# Reading a minibinder's interface with Peptidase M14

The binder covers a mostly helical surface of Peptidase M14 from Enterobacterales, where aromatic and aliphatic side chains lie among polar and charged ones. It is an 86-residue minibinder that meets this surface with its second and third helices. All structures and binding outcomes here are computed, and none has been checked by experiment.

Target sequence: MATEWVDVADNAVKIGLGSVLTILGGYLTLKLSQRHELRKEALIQQRKDFDVKAGRYIDFLSSSRMMMQKYMISPFRPDGEDYIEYTRLHETVSLMTTNHVMRQLAFDAYLAVSQACLMGTADRDEKAPVRAAAEKAVSQFQANANDELRCEKEVIERMNKKNTWKFWRR

Starting binder sequence: DVSLSDMSDEEIEEFAKEILEEFLEVLKAEGIDLSSVDVKKLFKFILKSLKALAKRGPGSEDEARRILRIFLRQIIKHFKRNQEDQ

Here is the predicted structure of the unmutated complex.
Amino acid sequence: MATEWVDVADNAVKIGLGSVLTILGGYLTLKLSQRHELRKEALIQQRKDFDVKAGRYIDFLSSSRMMMQKYMISPFRPDGEDYIEYTRLHETVSLMTTNHVMRQLAFDAYLAVSQACLMGTADRDEKAPVRAAAEKAVSQFQANANDELRCEKEVIERMNKKNTWKFWRR
Amino acid sequence: DVSLSDMSDEEIEEFAKEILEEFLEVLKAEGIDLSSVDVKKLFKFILKSLKALAKRGPGSEDEARRILRIFLRQIIKHFKRNQEDQ
Repeated sequence: MATEWVDVADNAVKIGLGSVLTILGGYLTLKLSQRHELRKEALIQQRKDFDVKAGRYIDFLSSSRMMMQKYMISPFRPDGEDYIEYTRLHETVSLMTTNHVMRQLAFDAYLAVSQACLMGTADRDEKAPVRAAAEKAVSQFQANANDELRCEKEVIERMNKKNTWKFWRR
Repeated sequence: DVSLSDMSDEEIEEFAKEILEEFLEVLKAEGIDLSSVDVKKLFKFILKSLKALAKRGPGSEDEARRILRIFLRQIIKHFKRNQEDQ
């Protein structure tokens, strides 16, 4: 009788301790899984934001070159749909970047291309330096955009590897 | 009223100074710190733009102001964005 009560109490403590450890283990497992899923969702959003930014940089570059080609032989039309869209692309790029250098380069390219458009029907000798300055400004933006996008892609790839590694180790 | 193509280089330069002063007043009214503005670079941009407009045909002073105002809006947005980041 006394030994049975000690054994019952001991078994109850062991069962109770085991239940607590199981609940804590389940809780910790759930918390780690939730954290992993939240990081995975954040990574997906970062990749999506990266793709959108890269697309807008490409659109701005393409439009920059199109403006210089079109208005090489045509009188500049600032109310033309293509130039209005070019202005909108510049605004989009300016809002998307938090990098002061990139914002300045986009602005410099936009103004230089716009000035080249104004010169479009001028004599070859008069417009050559203005067009050269525009090509330089566009090229500087492109080079720095490529560097920025490459660096951001590498950061996203490192975060994906870290998230996958931590998950599988557990 | 006055055609830019009829203006002398001195008259175009003086007109560029008038536009620059107008631009600077607008930038100041928009709350932009003028100490951060490269005034010489802005003046050169305005002057080159006016010379380009003068060579493309009969453009008026009012038309030149209208076109340059399009660029001014982008200049204002650029400086405001820079100040927001600081």

Each mutant carries replacements in the binder and is compared with the reference, the best design up to that point.

## 1. Ile70Val

Ile70Val is expected to leave binding about the same. In helix 3, isoleucine rests against the target's Pro78, whereas the shorter valine only grazes Pro78 and Tyr83. Close packing here seems to matter little.

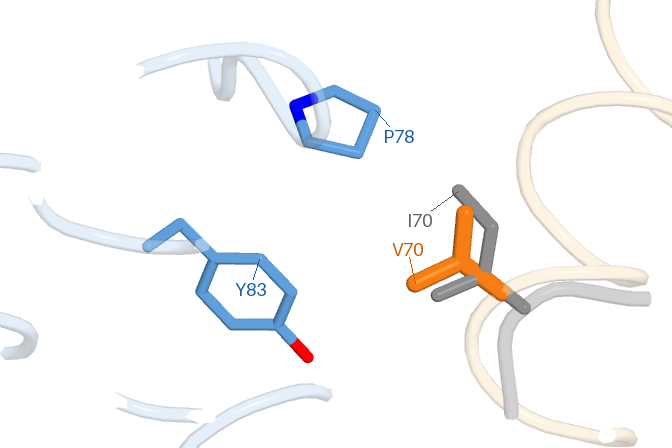
Ile70Val beside the target's Pro78 and Tyr83, with the old side chain gray, the new one orange and target residues blue. These views use one predicted model apiece and draw its polar contacts as dashes; the text goes by what most predictions agree on, which may be fewer bonds.

## 2. His78Glu

His78Glu is expected to hurt badly. The helix 3 histidine lies against the target's Arg103, Gln104 and Phe107 and hydrogen-bonds to Gln104. Glutamate gains a salt bridge to Arg103 and a hydrogen bond to Ser94 but loses Gln104. The binder's Gln74 and Lys77 also give up contacts, so the new charge pair probably cannot make up for a disturbed fit.

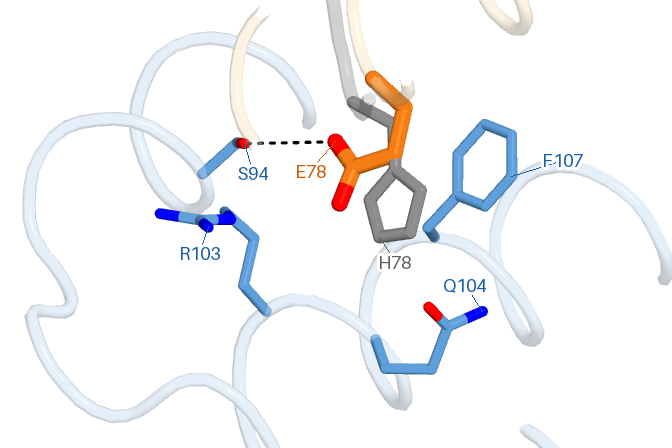
His78Glu with the target's Ser94, Arg103, Gln104 and Phe107.

## 3. Arg81Lys

With Arg81Lys, no real change is expected. Arginine, in helix 3, leans on the target's Leu95 and Arg103. Lysine keeps only Arg103, with its own positive charge close by, suggesting that the Leu95 contact is dispensable.

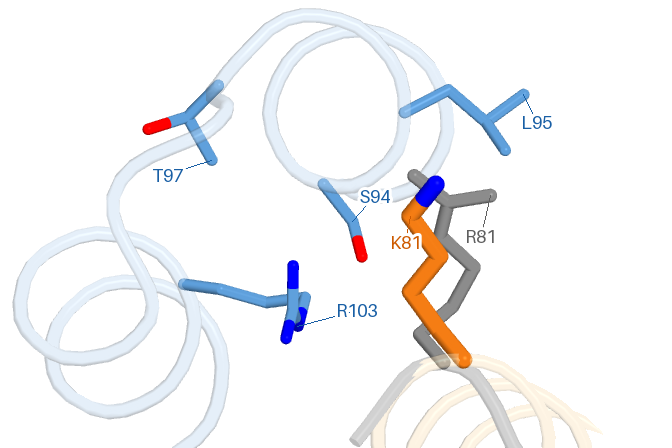
Arg81Lys with the target's Ser94, Leu95, Thr97 and Arg103.

## 4. Phe45Trp/Arg56Met

Together, Phe45Trp and Arg56Met, both in helix 2, are expected to hurt. Tryptophan keeps phenylalanine's contacts with the target's Leu111 and Gln115 and adds a hydrogen bond to the Leu111 backbone. Methionine cannot reproduce arginine's hydrogen bond to the target's Phe76 backbone and merely brushes the surface. That makes it the likelier cause, though neither replacement is tested alone.

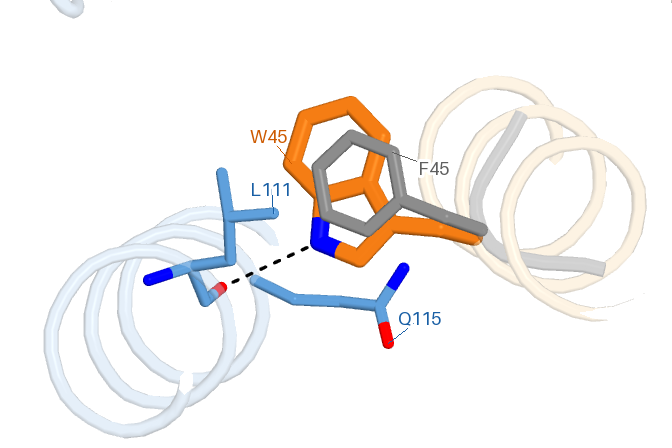
Phe45Trp with the target's Leu111 and Gln115.

## 5. Phe45Trp/Lys48Met

Phe45Trp/Lys48Met is expected to make little difference. Tryptophan again bonds to the target's Leu111 backbone, although it no longer packs against Gln115. Lys48 of helix 2 also lies on Gln115, which methionine only skims, along with Val130. Tryptophan thus looks tolerable, adding to the suspicion about Arg56Met.

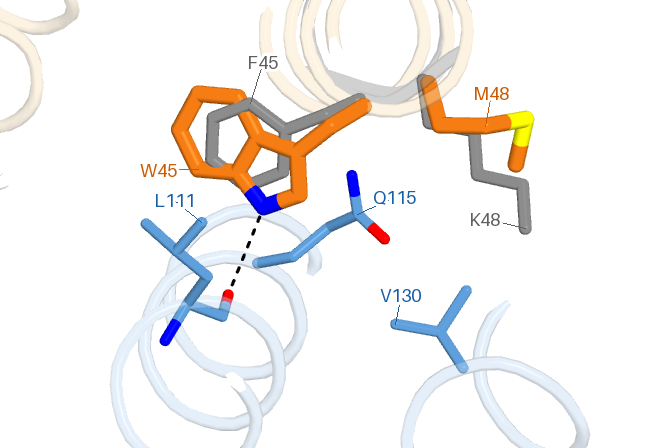
Phe45Trp/Lys48Met with the target's Leu111, Gln115 and Val130.

## 6. Gln74Trp

Gln74Trp is expected to hurt severely. In helix 3, glutamine fits against the target's Thr87, Glu91 and Tyr110 and hydrogen-bonds to His90 and Glu91. The mutant cannot be placed reliably on the target, perhaps because the rigid indole is too bulky for this space.

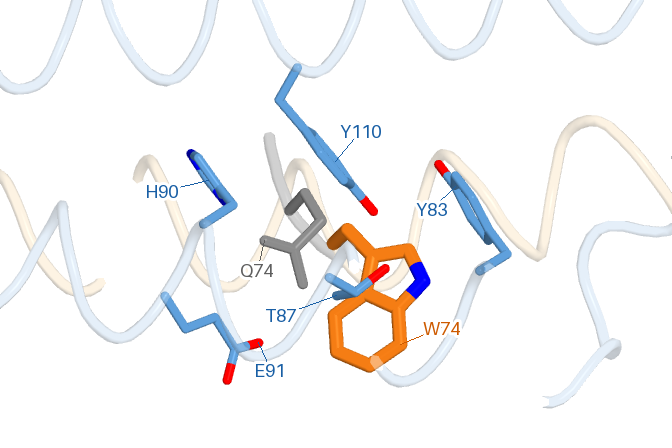
Gln74Trp with the target's Tyr83, Thr87, His90, Glu91 and Tyr110.

## 7. Lys48Thr/Asn82Pro

The pair Lys48Thr/Asn82Pro is expected to hurt. Threonine preserves lysine's packing against the target's Gln115, and residue 82 makes only glancing contact before and after. However, the binder's Asp85 loses its salt bridge to the target's Arg103. Proline lacks the backbone NH that a helix needs, so it may distort the end of helix 3.

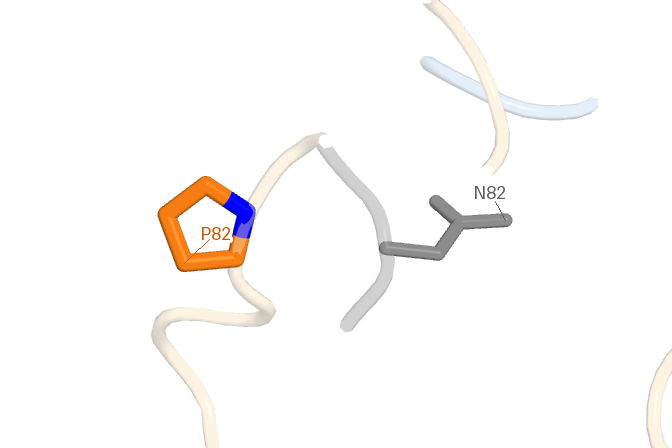
Asn82Pro, with the old binder laid onto the new pose and no target residue near enough to draw.

## 8. Arg81Met/Asp85Glu

Binding is expected to hold steady with Arg81Met/Asp85Glu. Methionine retains arginine's packing on the target's Leu95 and Arg103 and adds Ser94. Glutamate keeps the salt bridge to Arg103 but leaves His100, while the binder's Lys77 stops packing against the target's Glu91. These gains and losses may cancel.

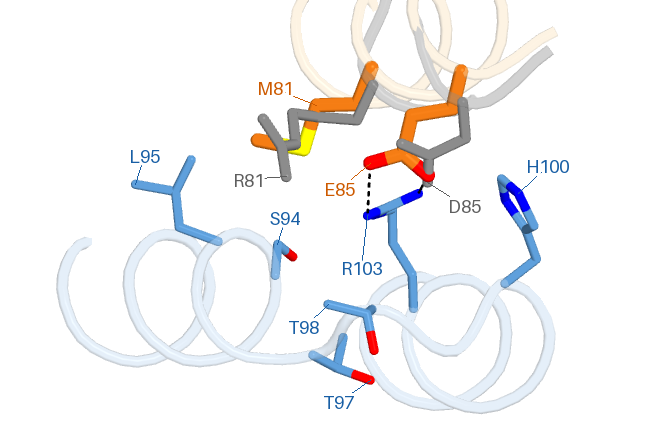
Arg81Met/Asp85Glu with the target's Ser94, Leu95, His100 and Arg103.

## 9. Arg56Ser

Arg56Ser is expected to help, and this mutant replaces the starting design as the reference. Arginine reaches out to the target's Phe76 backbone. Serine instead hydrogen-bonds to the Leu118 backbone, nestles against Met119 and makes a backbone hydrogen bond with Thr121. A small polar residue seems to let the end of helix 2 settle closely, which the long, nonpolar methionine did not achieve.

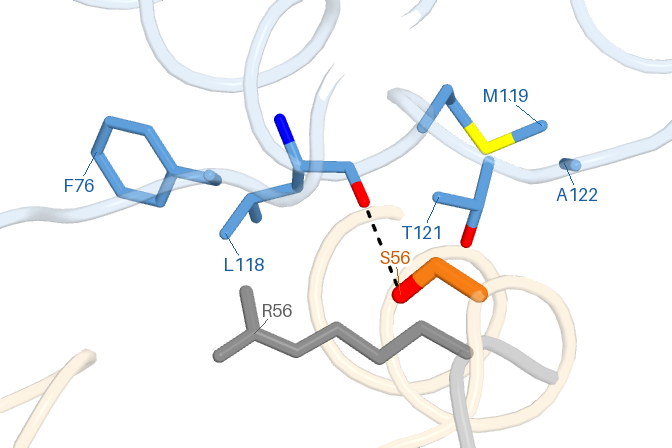
Arg56Ser with the target's Phe76, Leu118, Met119, Thr121 and Ala122.

## 10. Ser49His/Leu53Phe

Ser49His/Leu53Phe is expected to hurt greatly. In the reference, these helix 2 residues hydrogen-bond to the target's Gln115 and lie against Leu118, respectively. The mutant has no trustworthy bound pose. Rings on successive helical turns may crowd the interface, but the blame cannot be assigned to either one.

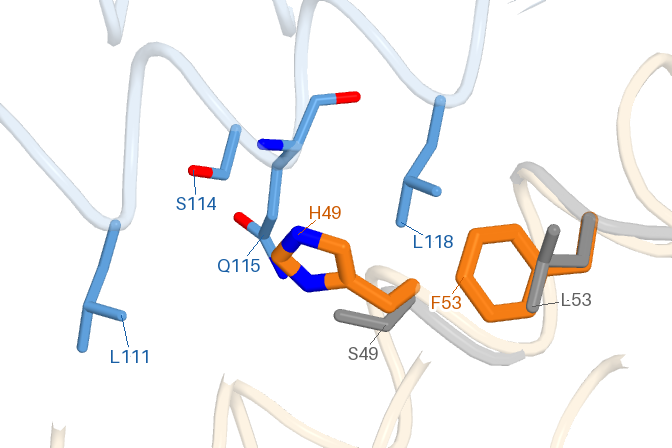
Ser49His/Leu53Phe laid onto the earlier design's pose, with the target's Leu111, Ser114, Gln115 and Leu118.

## 11. Ala52Leu/Gln74Val

In combination, Ala52Leu and Gln74Val are expected to help, and both join Ser56 in the new reference. On helix 2, alanine touches the target's Leu118 and Met119, while leucine spans Gln115, Met119 and Val130. Valine trades glutamine's Thr87 contact and His90 hydrogen bond for Phe107, keeping Tyr110. The binder's Lys48 also regains its packing on Gln115. Better hydrophobic contact plausibly explains the gain, though neither replacement can be credited separately.

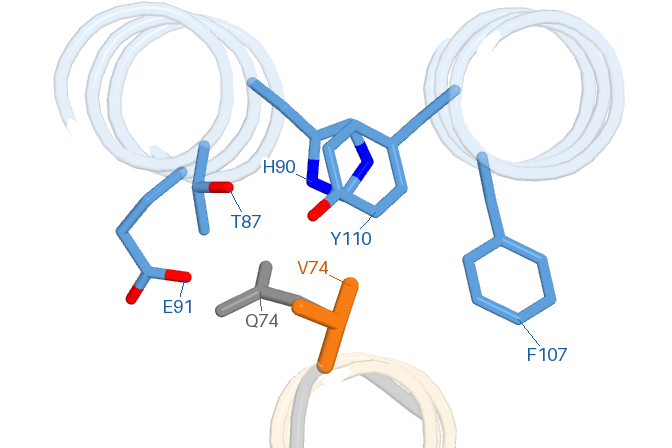
Gln74Val with the target's Thr87, His90, Glu91, Phe107 and Tyr110.

## 12. Leu53Ala/Gly57Leu

Leu53Ala/Gly57Leu is expected to hurt. Alanine loses leucine's hold on the target's Leu118. In the following loop, glycine grazes the target's Thr121, and its replacement only grazes Phe76 and Leu118. The binder's Ile67 also comes away from Phe76. Lost packing, a stiffer loop or both could be responsible.

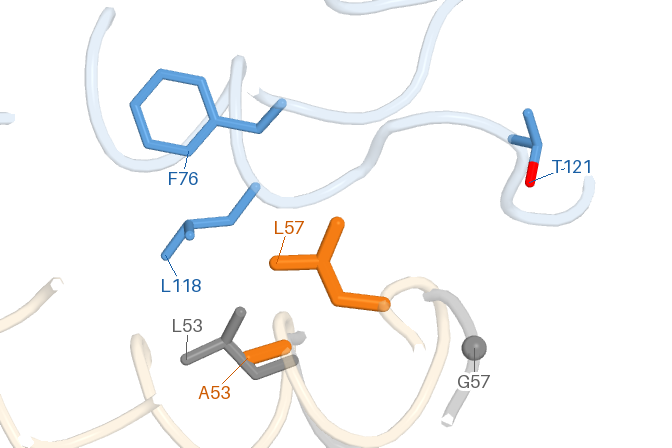
Leu53Ala/Gly57Leu with the target's Phe76, Leu118 and Thr121.

## 13. Gly59Tyr/Arg81Gln

Gly59Tyr/Arg81Gln is expected to be roughly neutral. The loop glycine has no lasting target contact, and tyrosine scarcely reaches the target's Phe76. Glutamine stays against the target's Arg103, removing a like-charge pairing but losing Leu95. Position 81 again appears permissive.

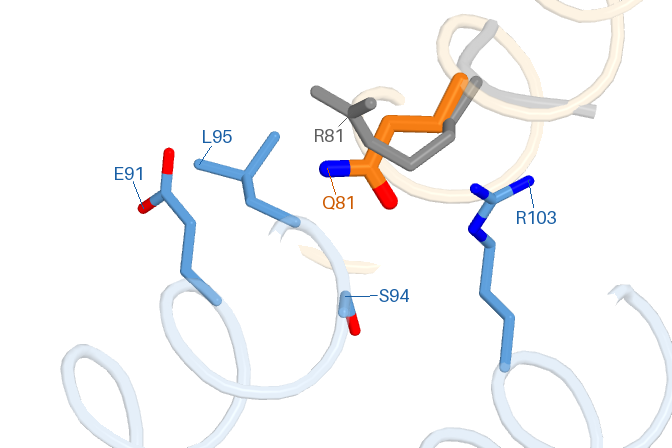
Arg81Gln with the target's Glu91, Ser94, Leu95 and Arg103.

## 14. Pro58Asp

Pro58Asp is expected neither to help nor to hurt. The loop proline stays clear of the target, and aspartate just brushes the target's Pro75 and Thr121. The binder's Arg81 gains packing and a hydrogen bond with the target's Ser94, while Ser56 loses its bond to Leu118 and Asp85 leaves His100. The shifts seem to balance.

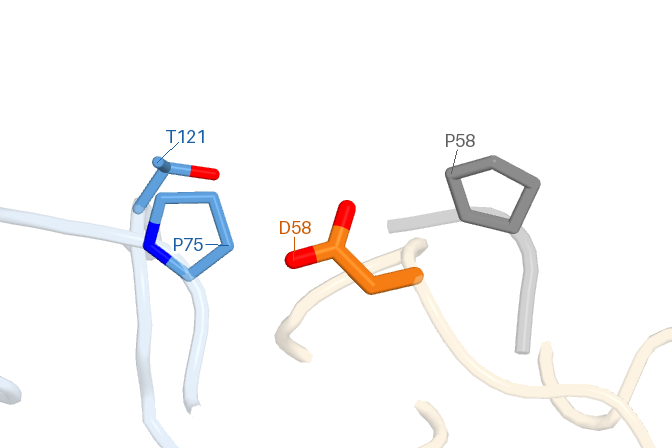
Pro58Asp with the target's Pro75 and Thr121.

## 15. Leu53Met/Pro58Asp

Little change is expected from Leu53Met/Pro58Asp. Methionine covers the target's Leu118 as leucine does, and aspartate makes no lasting contact. Once more, the binder's Arg81 gains Ser94 and its Ser56 loses the Leu118 bond. A flexible hydrophobic chain of similar size appears acceptable at position 53.

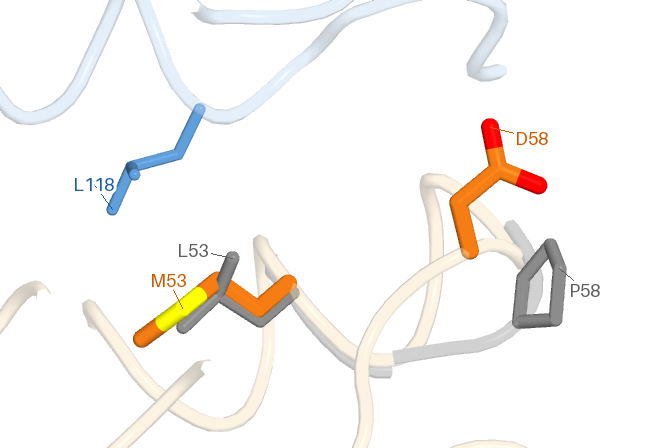
Leu53Met/Pro58Asp with the target's Leu118.

## 16. Ser49Gly

Ser49Gly is expected to hurt. Glycine gives up serine's hydrogen bond to the target's Gln115 and only skims Gln115 and Leu118. The binder's Leu52, Phe71 and Arg81 gain contacts, but its Ser56 loses the target's Thr121 and its Ile67 loses Phe76. The missing hydroxyl and glycine's low helix propensity may both unsettle helix 2.

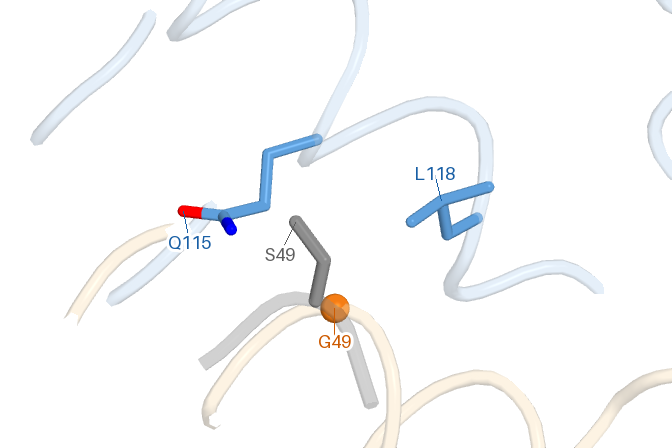
Ser49Gly with the target's Gln115 and Leu118.

## What the target wants

The best design is mutant 11, which carries Ala52Leu/Arg56Ser/Gln74Val. Its interface is modelled with confidence, and it is predicted to bind far better than the starting design.

Final binder sequence: DVSLSDMSDEEIEEFAKEILEEFLEVLKAEGIDLSSVDVKKLFKFILKSLKLLAKSGPGSEDEARRILRIFLRVIIKHFKRNQEDQ

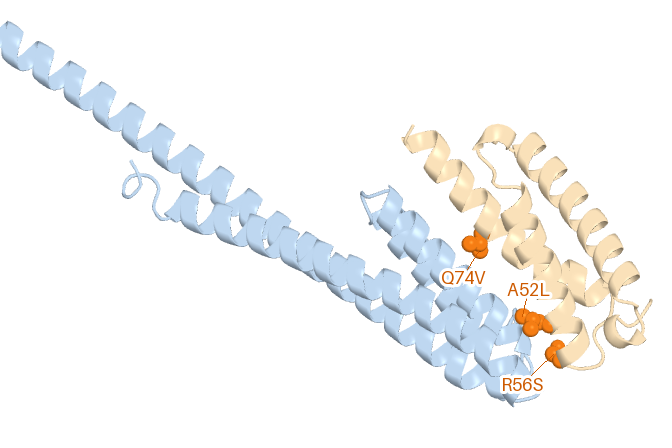
The final complex, with the target pale blue, the binder pale orange and side chains that differ from the start as orange spheres.

On helix 2, the predictions favor small polar residues at 49 and 56, where serines bond to the target's Gln115 and to its Leu118 and Thr121, respectively. Between them, they favor medium-sized hydrophobic chains at 52 and 53, against the target's Met119, Val130 and Leu118. The binder's Phe45 covers the target's Leu111, and its Lys41 and Lys55 pair with Asp108 and Glu126, although those lysines are never varied.

On helix 3, the predictions favor a compact valine at 74, tested only alongside Leu52, against the target's Phe107 and Tyr110. They also favor histidine at 78, bonded to the target's Gln104, and accept either acidic residue at 85, facing Arg103. The binder's Ile67, Phe71 and Ile75 supply further hydrophobic packing, while positions 58, 59, 70 and 81 tolerate the replacements tried.

The predictions argue against tryptophan at 74, glutamate at 78, glycine at 49 and rings at 49 and 53 together. Methionine at 56, proline at 82, and alanine at 53 with leucine at 57 also deserve caution, though their effects are seen only in double mutants.